How does an antibody grip a helical surface crowded with carboxylates? This site, on a DUF3567 domain-containing protein from Pseudomonadota, mixes acidic side chains with an arginine and small hydrophobic patches. Burying charged groups strips away their water, a cost that new interactions have to repay.

The target: MEAADMMIVFDNPVMHVVDYPAQDAVEVIDKRVSKGVLMRNGAAQRFRAELKALVSGEPDIEAFGDLLEEYGSLFNQPAVYH

The starting antibody Fv: VH: QVQLQESGPGLVKPSETLSLTCTVSGGSISNYAWSWIRQPPGKGLEWIGYILDGELTKYNPSLKSRVTISVDTSKKQFSLKLSSVTAADTAVYYCARSGSGDLHFGFDIWGQGTMVTVSS VL: QSALTQPASVSGSPGQSITISCTGTSSDIGRYNFVSWYQQHPGKAPKFMIYDVSKRPSGVSNRFSGSKSGNTASLTISGLQAEDEADYYCSSYAGGGNWAFGGGTKLTVL

Predicted starting complex, target first:
Amino acid sequence: MEAADMMIVFDNPVMHVVDYPAQDAVEVIDKRVSKGVLMRNGAAQRFRAELKALVSGEPDIEAFGDLLEEYGSLFNQPAVYH
Amino acid sequence: QVQLQESGPGLVKPSETLSLTCTVSGGSISNYAWSWIRQPPGKGLEWIGYILDGELTKYNPSLKSRVTISVDTSKKQFSLKLSSVTAADTAVYYCARSGSGDLHFGFDIWGQGTMVTVSS
Amino acid sequence: QSALTQPASVSGSPGQSITISCTGTSSDIGRYNFVSWYQQHPGKAPKFMIYDVSKRPSGVSNRFSGSKSGNTASLTISGLQAEDEADYYCSSYAGGGNWAFGGGTKLTVL
Repeated sequence: MEAADMMIVFDNPVMHVVDYPAQDAVEVIDKRVSKGVLMRNGAAQRFRAELKALVSGEPDIEAFGDLLEEYGSLFNQPAVYH
Repeated sequence: QVQLQESGPGLVKPSETLSLTCTVSGGSISNYAWSWIRQPPGKGLEWIGYILDGELTKYNPSLKSRVTISVDTSKKQFSLKLSSVTAADTAVYYCARSGSGDLHFGFDIWGQGTMVTVSS
Repeated sequence: QSALTQPASVSGSPGQSITISCTGTSSDIGRYNFVSWYQQHPGKAPKFMIYDVSKRPSGVSNRFSGSKSGNTASLTISGLQAEDEADYYCSSYAGGGNWAFGGGTKLTVL
């Protein structure tokens, strides 16, 4: 993934999210367990839309954990912060 | 125009496995979440689970131990297996699509439904 | 999964407006803006009517509108017509990838 095409989308105590629009990919780190994932295509599109919709309201911190839980089976990489 | 069609046996014996297939036509199976939803006669809708991009599955906690949803991308089909069925599993079974973009978090396209009866 | 509470039935006369409620909790409707509404005529599959609380899919009449306040979502049908007689279901995202449906509301047009 080229660093010049990345953009930090979201960071809070629960998650760190980096968007790679040119590759239709989203990198997500679950800070609670130091695990990450690079999602592409359908999973990336859904996660991105869910995060956008969530932050447009007034979510509590547990909502972000619930969002990560939906994708929990995909988190299998050590965290790599960019 | 995307269309969904359920298929499978209409009668299943108690304790056996209910097995259904949903065929997707007129569109891509990739980049969408594909769900199974059921409706017992005269009753409401119950979400069973979904599969996203052939990899991520989520199941209704009340059914999780008995449910498997899978996809065959080459055939543009996704399937439901529900094990150890009883009369309580008698219902119309629907397949449905939900999106992975801004417009698709509800179940925007539904199959016609197929009645499955659990009886000896 | 949590059930959402809907009234069992509502009724109205042609031309009137009616509202169907869908009550959840602070962990579903109160937390997320992922509420959808479905219309189901007898013997038919549900039809997608409202999503994301208040948005209408292409082809759905603007007589149908959605809203929410706190833990309760509402479907309002204005200018009630005979063909609106059907069962109506709400659904909401419930976190962790889980979805819930309401028990359904039978709308009778008198």

All structures and binding outcomes here are computed predictions, not measurements. Antibody residues carry HC or LC for the heavy or light chain, each numbered sequentially, and unprefixed residues belong to the target.

We start with HC Leu56Ala + LC Arg31Lys. The leucine rests against Tyr71, and the arginine forms salt bridges with Asp60 and Asp66. Predicted affinity falls far below the starting design's, and no reliable bound structure emerges. Alanine offers less hydrophobic surface and lysine fewer hydrogen-bond donors, so either could be responsible.

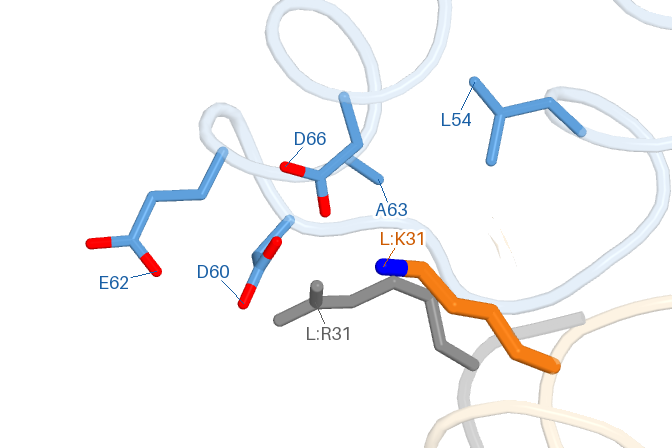
LC Arg31Lys near Asp60, Glu62 and Asp66, with the old side chain gray, the new one orange and target residues blue. The close-ups each come from a single predicted structure, whose polar contacts are dashed; only those that persist from model to model count as bonds in the text.

HC Asp53Ser + LC Arg31Pro replaces that same arginine and an aspartate that hydrogen-bonds to the backbone of Gly42 and Ala43. The change seems to hurt predicted binding. Both new residues only graze the target. Proline cannot form salt bridges, a plausible cost beside so many acids.

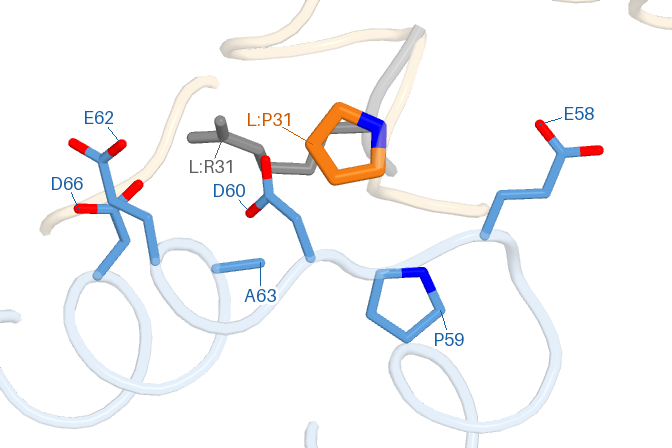
LC Arg31Pro with Pro59, Asp60, Glu62 and Asp66.

In HC Asn31His + HC Leu52Asn, the original asparagine hydrogen-bonds to the Gly42 backbone, while the leucine lies against Gly42, Ala43 and Arg46. This variant loses predicted affinity. Neither replacement keeps a steady contact, the antibody shifts, and HC Asp53 lets go too, suggesting that the original pair helps seat this edge.

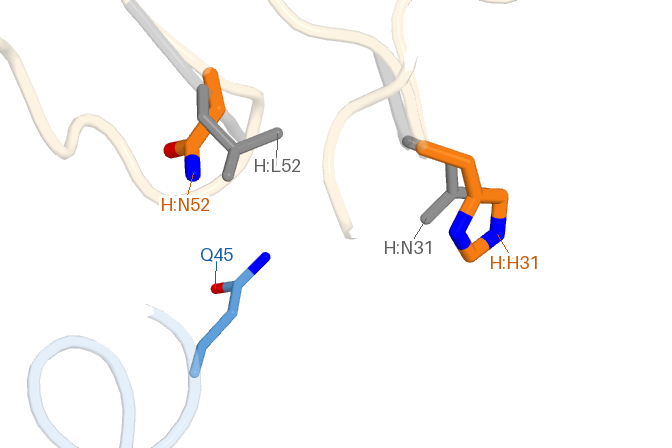
HC Asn31His + HC Leu52Asn near Gln45, with the old binder overlaid on the new pose.

HC Gly101Gln + HC His104Leu alters CDR-H3, where the glycine brushes Ala49 and the histidine has no stable partner. Carrying both, the binder is expected to attach more firmly, and this becomes the best design so far. HC Leu104 packs against Arg46, Ala49 and Glu50, and its backbone hydrogen-bonds to Arg46. Covering the methyl group and the charged residues' hydrocarbon stems probably helps, though the glutamine, still only brushing Ala49, may contribute.

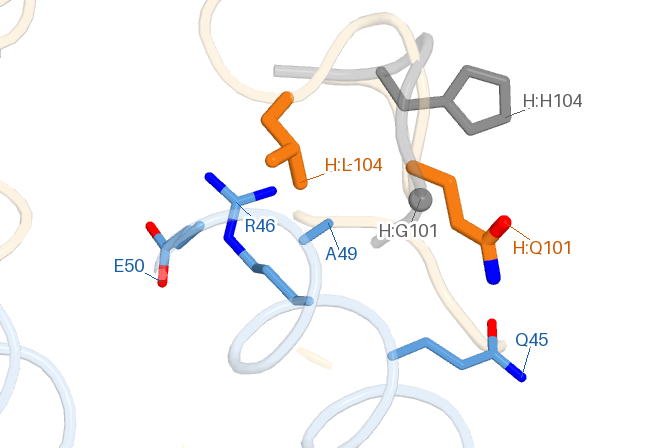
HC Gly101Gln + HC His104Leu with Gln45, Arg46, Ala49 and Glu50.

Next comes HC Asp53Tyr + HC Leu56Asn. The aspartate now just skims Gly42 and Ala43, and the leucine still meets Tyr71. Predicted affinity drops sharply relative to the best design so far, with no dependable docking. Tyrosine may be too bulky here, or asparagine too polar for the aromatic ring.

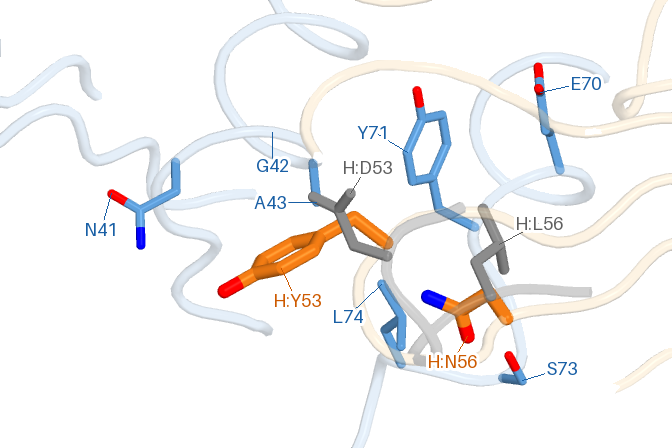
HC Asp53Tyr + HC Leu56Asn near Gly42, Ala43 and Tyr71, overlaid on the earlier design's pose.

HC Leu56Phe + LC Tyr93Phe + LC Gly96Ser involves three contacts: packing on Tyr71, a hydrogen bond to Glu70 and a backbone bond with Asp66, respectively. The change seems to hurt badly in the prediction, leaving the pose uncertain. Losing the tyrosine's hydroxyl or the glycine's backbone freedom could matter, but the effects cannot be separated.

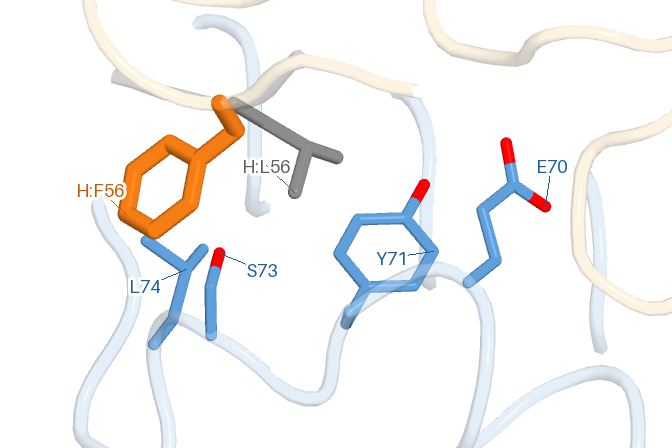
HC Leu56Phe near Tyr71 and Leu74, overlaid on the earlier design's pose.

HC Leu56Met + HC Leu104Phe + LC Arg31Lys swaps the residues facing Tyr71, Ala49 and the Asp60/Asp66 pair. The variant loses much of its predicted affinity and has no trustworthy pose. Lysine at LC 31 has now accompanied two large losses, but so has a mutation at HC 56.

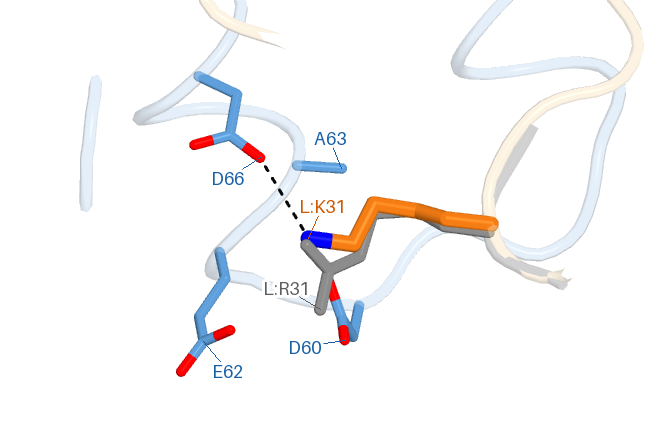
LC Arg31Lys with Asp60, Glu62, Ala63 and Asp66.

HC Asp53Ser + HC Gly106Ala changes the aspartate skimming Gly42 and Ala43, plus a glycine with no steady target contact. With these, the binder should attach more firmly, according to the model, so both are kept. Neither new residue holds the target, and contacts do not explain the gain. Removing a negative charge near an acidic protein, or stiffening CDR-H3, might. The serine's reappearance also points to proline as the earlier pairing's problem.

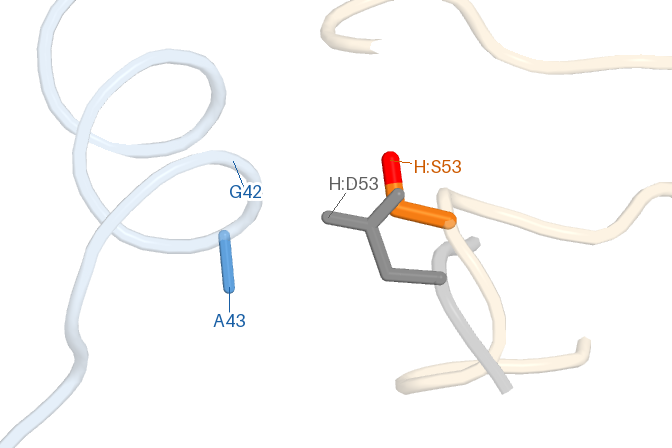
HC Asp53Ser beside Gly42 and Ala43.

LC Tyr93Lys + LC Asn98Gly replaces the tyrosine bonded to Glu70 and an asparagine with no regular partner. Predicted affinity roughly matches the best design so far, which stays in place. The lysine bridges Glu50 and Glu70, while the glycine makes no lasting contact. Perhaps the salt bridges only repay the cost of burying charge.

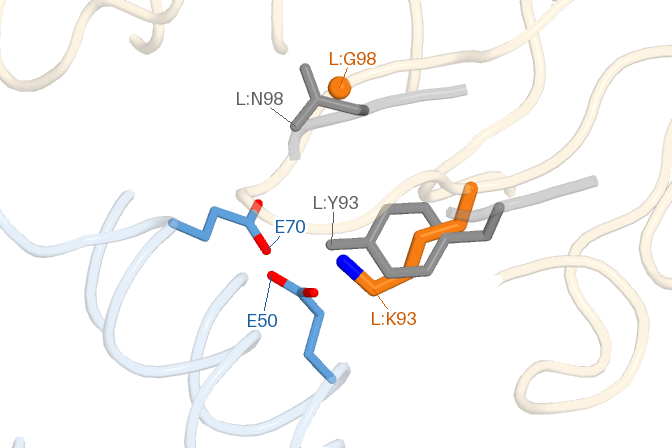
LC Tyr93Lys + LC Asn98Gly with Glu50 and Glu70.

Before HC Asn31Ser + LC Phe34Tyr, the asparagine hydrogen-bonds to Gln45 and the phenylalanine sits against Ala53. The change seems to hurt modelled binding severely. Both replacements make only glancing contacts, and HC Lys58 stops packing on Glu70. Serine may be too short to stand in for asparagine.

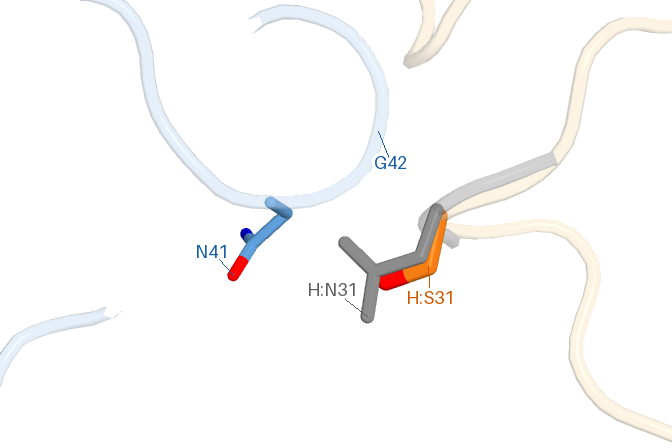
HC Asn31Ser near Asn41 and Gly42, with the old binder overlaid on the new pose.

LC Phe34Tyr + LC Tyr93Lys + LC Trp99Thr revisits the Ala53 and Glu70 contacts and changes a tryptophan with no steady hold on the target. This variant gains predicted affinity, and all three mutations carry forward. The lysine again bridges Glu50 and Glu70, the new tyrosine touches lightly, and the threonine has no stable contact. Since the lysine brought no gain in its earlier pairing, its surroundings probably matter; removing the bulky tryptophan may let the loops settle differently. LC Phe34Tyr is tolerated here, casting more suspicion on HC Asn31Ser.

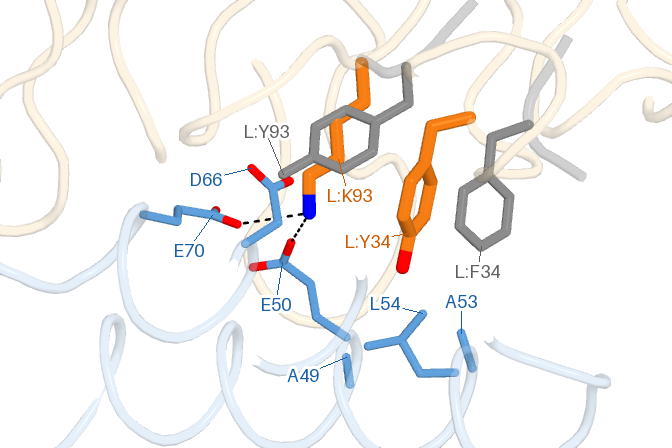
LC Phe34Tyr + LC Tyr93Lys with Glu50, Ala53 and Glu70.

In HC Gly99Ser + HC Phe105Gln + LC Gly96Ile, the HC glycine grazes Arg46, the phenylalanine covers Arg46 and Glu50, and the LC glycine's backbone bonds to Asp66. Carrying these, the binder is expected to attach far less firmly. The serine gains a backbone bond to Arg46, and the isoleucine lies against Asp66, Glu69 and Glu70, but the glutamine hardly engages. Lost aromatic packing and a greasy group among acids are both plausible costs.

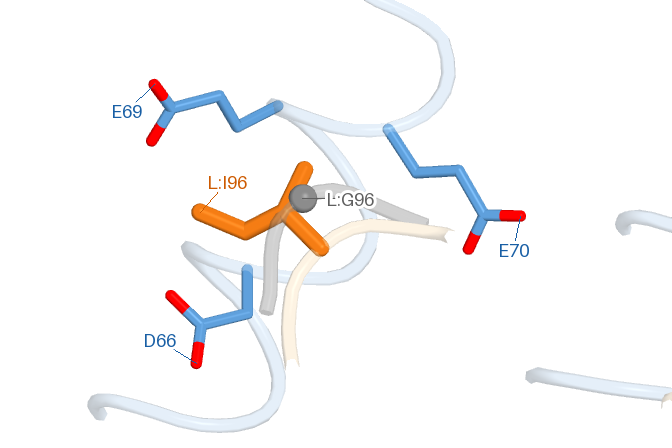
LC Gly96Ile with Asp66, Glu69 and Glu70.

HC Gln101Phe + LC Lys93Gly replaces a glutamine now packed against Gln45 and the lysine bridging Glu50 and Glu70. Computed affinity decreases steeply against the best design so far. The phenylalanine makes only faint contact, the glycine nothing steady, and HC Phe105 slips off Arg46. Leaving the two glutamates without their lysine likely contributes.

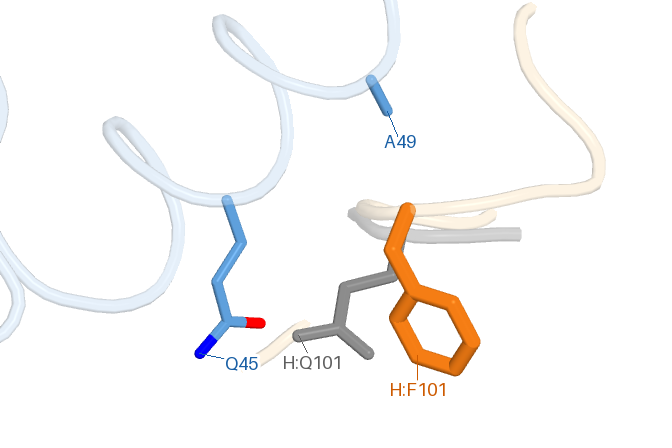
HC Gln101Phe beside Gln45 and Ala49.

Now take HC Ser100Glu + LC Arg31His + LC Lys93Arg. The serine fits against Gly42 and hydrogen-bonds to Gln45 and the Arg46 backbone; the arginine currently bridges Asp60 and Glu62, and the lysine Glu50 and Glu70. The change seems to hurt predicted binding greatly. LC Arg93 preserves both bridges, so the likelier causes are the histidine, which only packs on Ala63, and the glutamate, which loses the serine's bonds.

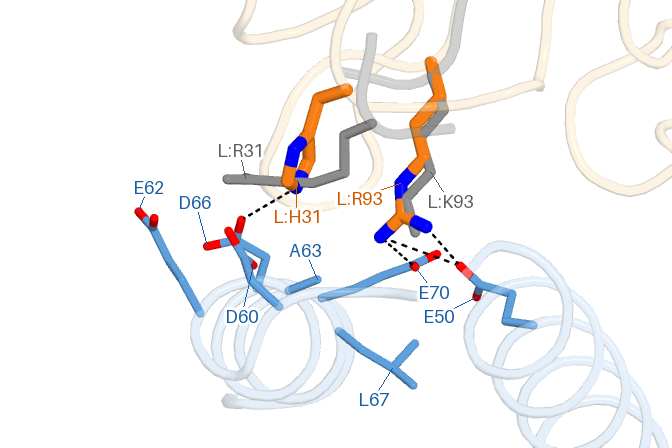
LC Arg31His + LC Lys93Arg with Glu50, Asp60, Glu62 and Glu70.

HC Tyr50Ile + HC Gly99Arg + LC Gly95Arg changes residues lightly touching Glu70, Arg46 and Asp66, respectively. The variant loses predicted affinity. LC Arg95 bridges Glu62 and Asp66, and HC Arg99 makes a backbone bond to Arg46, while the isoleucine merely brushes that residue. Meanwhile, HC Lys58, HC Ser100 and HC Phe105 each lose a contact, so the disruption may outweigh the new bridges.

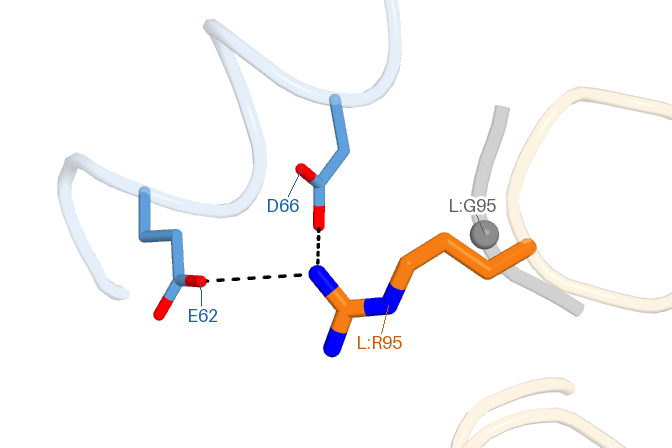
LC Gly95Arg with Glu62 and Asp66.

HC Ser98Trp + HC Ser100His enlarges two serines, the first grazing Arg46 and the second nestled against Gly42, Gln45 and Arg46. Carrying both, the binder is predicted to attach much less firmly. The tryptophan packs on Arg46 while HC Phe105 loses that contact, and the histidine keeps only the Gln45 bond. This space probably has little room for more rings.

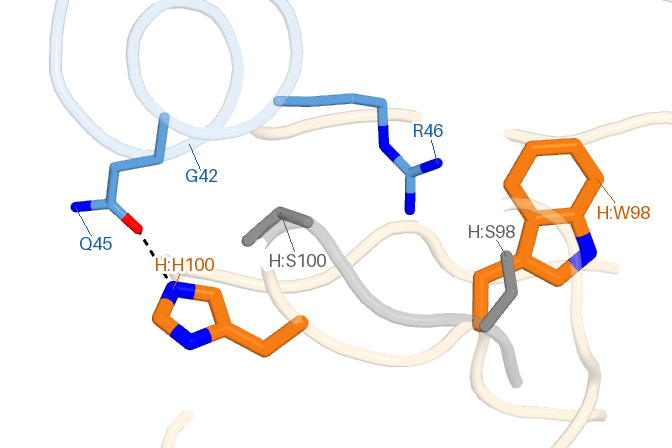
HC Ser98Trp + HC Ser100His with Gly42, Gln45 and Arg46.

HC Leu56Phe + LC Gly95Glu replaces the leucine on Tyr71 and the glycine skimming Asp66. Predicted affinity is about level with the best design so far, so neither is adopted. The phenylalanine reaches both Tyr71 and Leu74, while the glutamate sits near the like-charged Asp66. Extra packing and repulsion may cancel. Phenylalanine is tolerated here, suggesting its earlier loss owed more to the accompanying LC mutations.

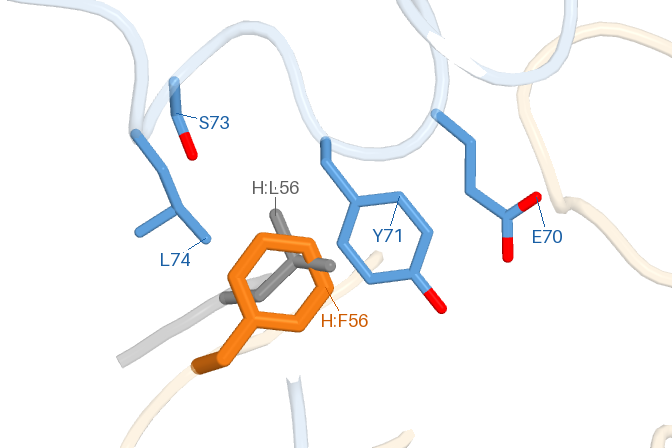
HC Leu56Phe with Tyr71 and Leu74.

The best design overall carries HC Asp53Ser + HC Gly101Gln + HC His104Leu + HC Gly106Ala + LC Phe34Tyr + LC Tyr93Lys + LC Trp99Thr. Its predicted binding is far better than the start's, with a confidently modelled interface.

Its sequence: VH: QVQLQESGPGLVKPSETLSLTCTVSGGSISNYAWSWIRQPPGKGLEWIGYILSGELTKYNPSLKSRVTISVDTSKKQFSLKLSSVTAADTAVYYCARSGSQDLLFAFDIWGQGTMVTVSS VL: QSALTQPASVSGSPGQSITISCTGTSSDIGRYNYVSWYQQHPGKAPKFMIYDVSKRPSGVSNRFSGSKSGNTASLTISGLQAEDEADYYCSSKAGGGNTAFGGGTKLTVL

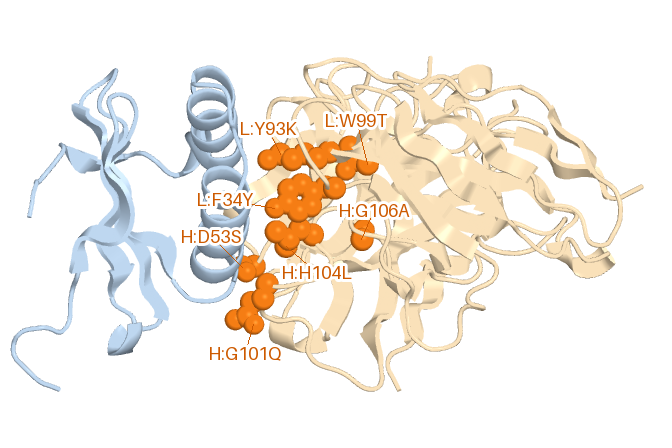
The final complex, with the target pale blue, the binder pale orange and mutated side chains as orange spheres.

So what does this target want? Mutations always came in groups, so individual preferences are inferences. The predictions favor positive charges in particular places: arginine at LC 31 for Asp60 and Glu62, lysine at LC 93 for Glu50 and Glu70, and HC Lys58 beside the Glu69 and Glu70 backbone. They favor hydrophobic cover over Ala43, Arg46, Ala49 and Glu50 from HC Leu52, HC Leu104 and HC Phe105, with leucine or perhaps phenylalanine at HC 56 for Tyr71. Compact hydrogen-bonding residues complete the fit: HC Asn31 and HC Ser100 around Gly42 and Gln45, and LC Gly96, joined by LC Tyr32, at Asp66.

The predictions argue against replacing LC Arg31, enlarging HC Ser100 or LC Gly96, and making the hydrophobic contacts polar. Even on this acidic surface, they give little support to adding positive charge at the expense of existing contacts.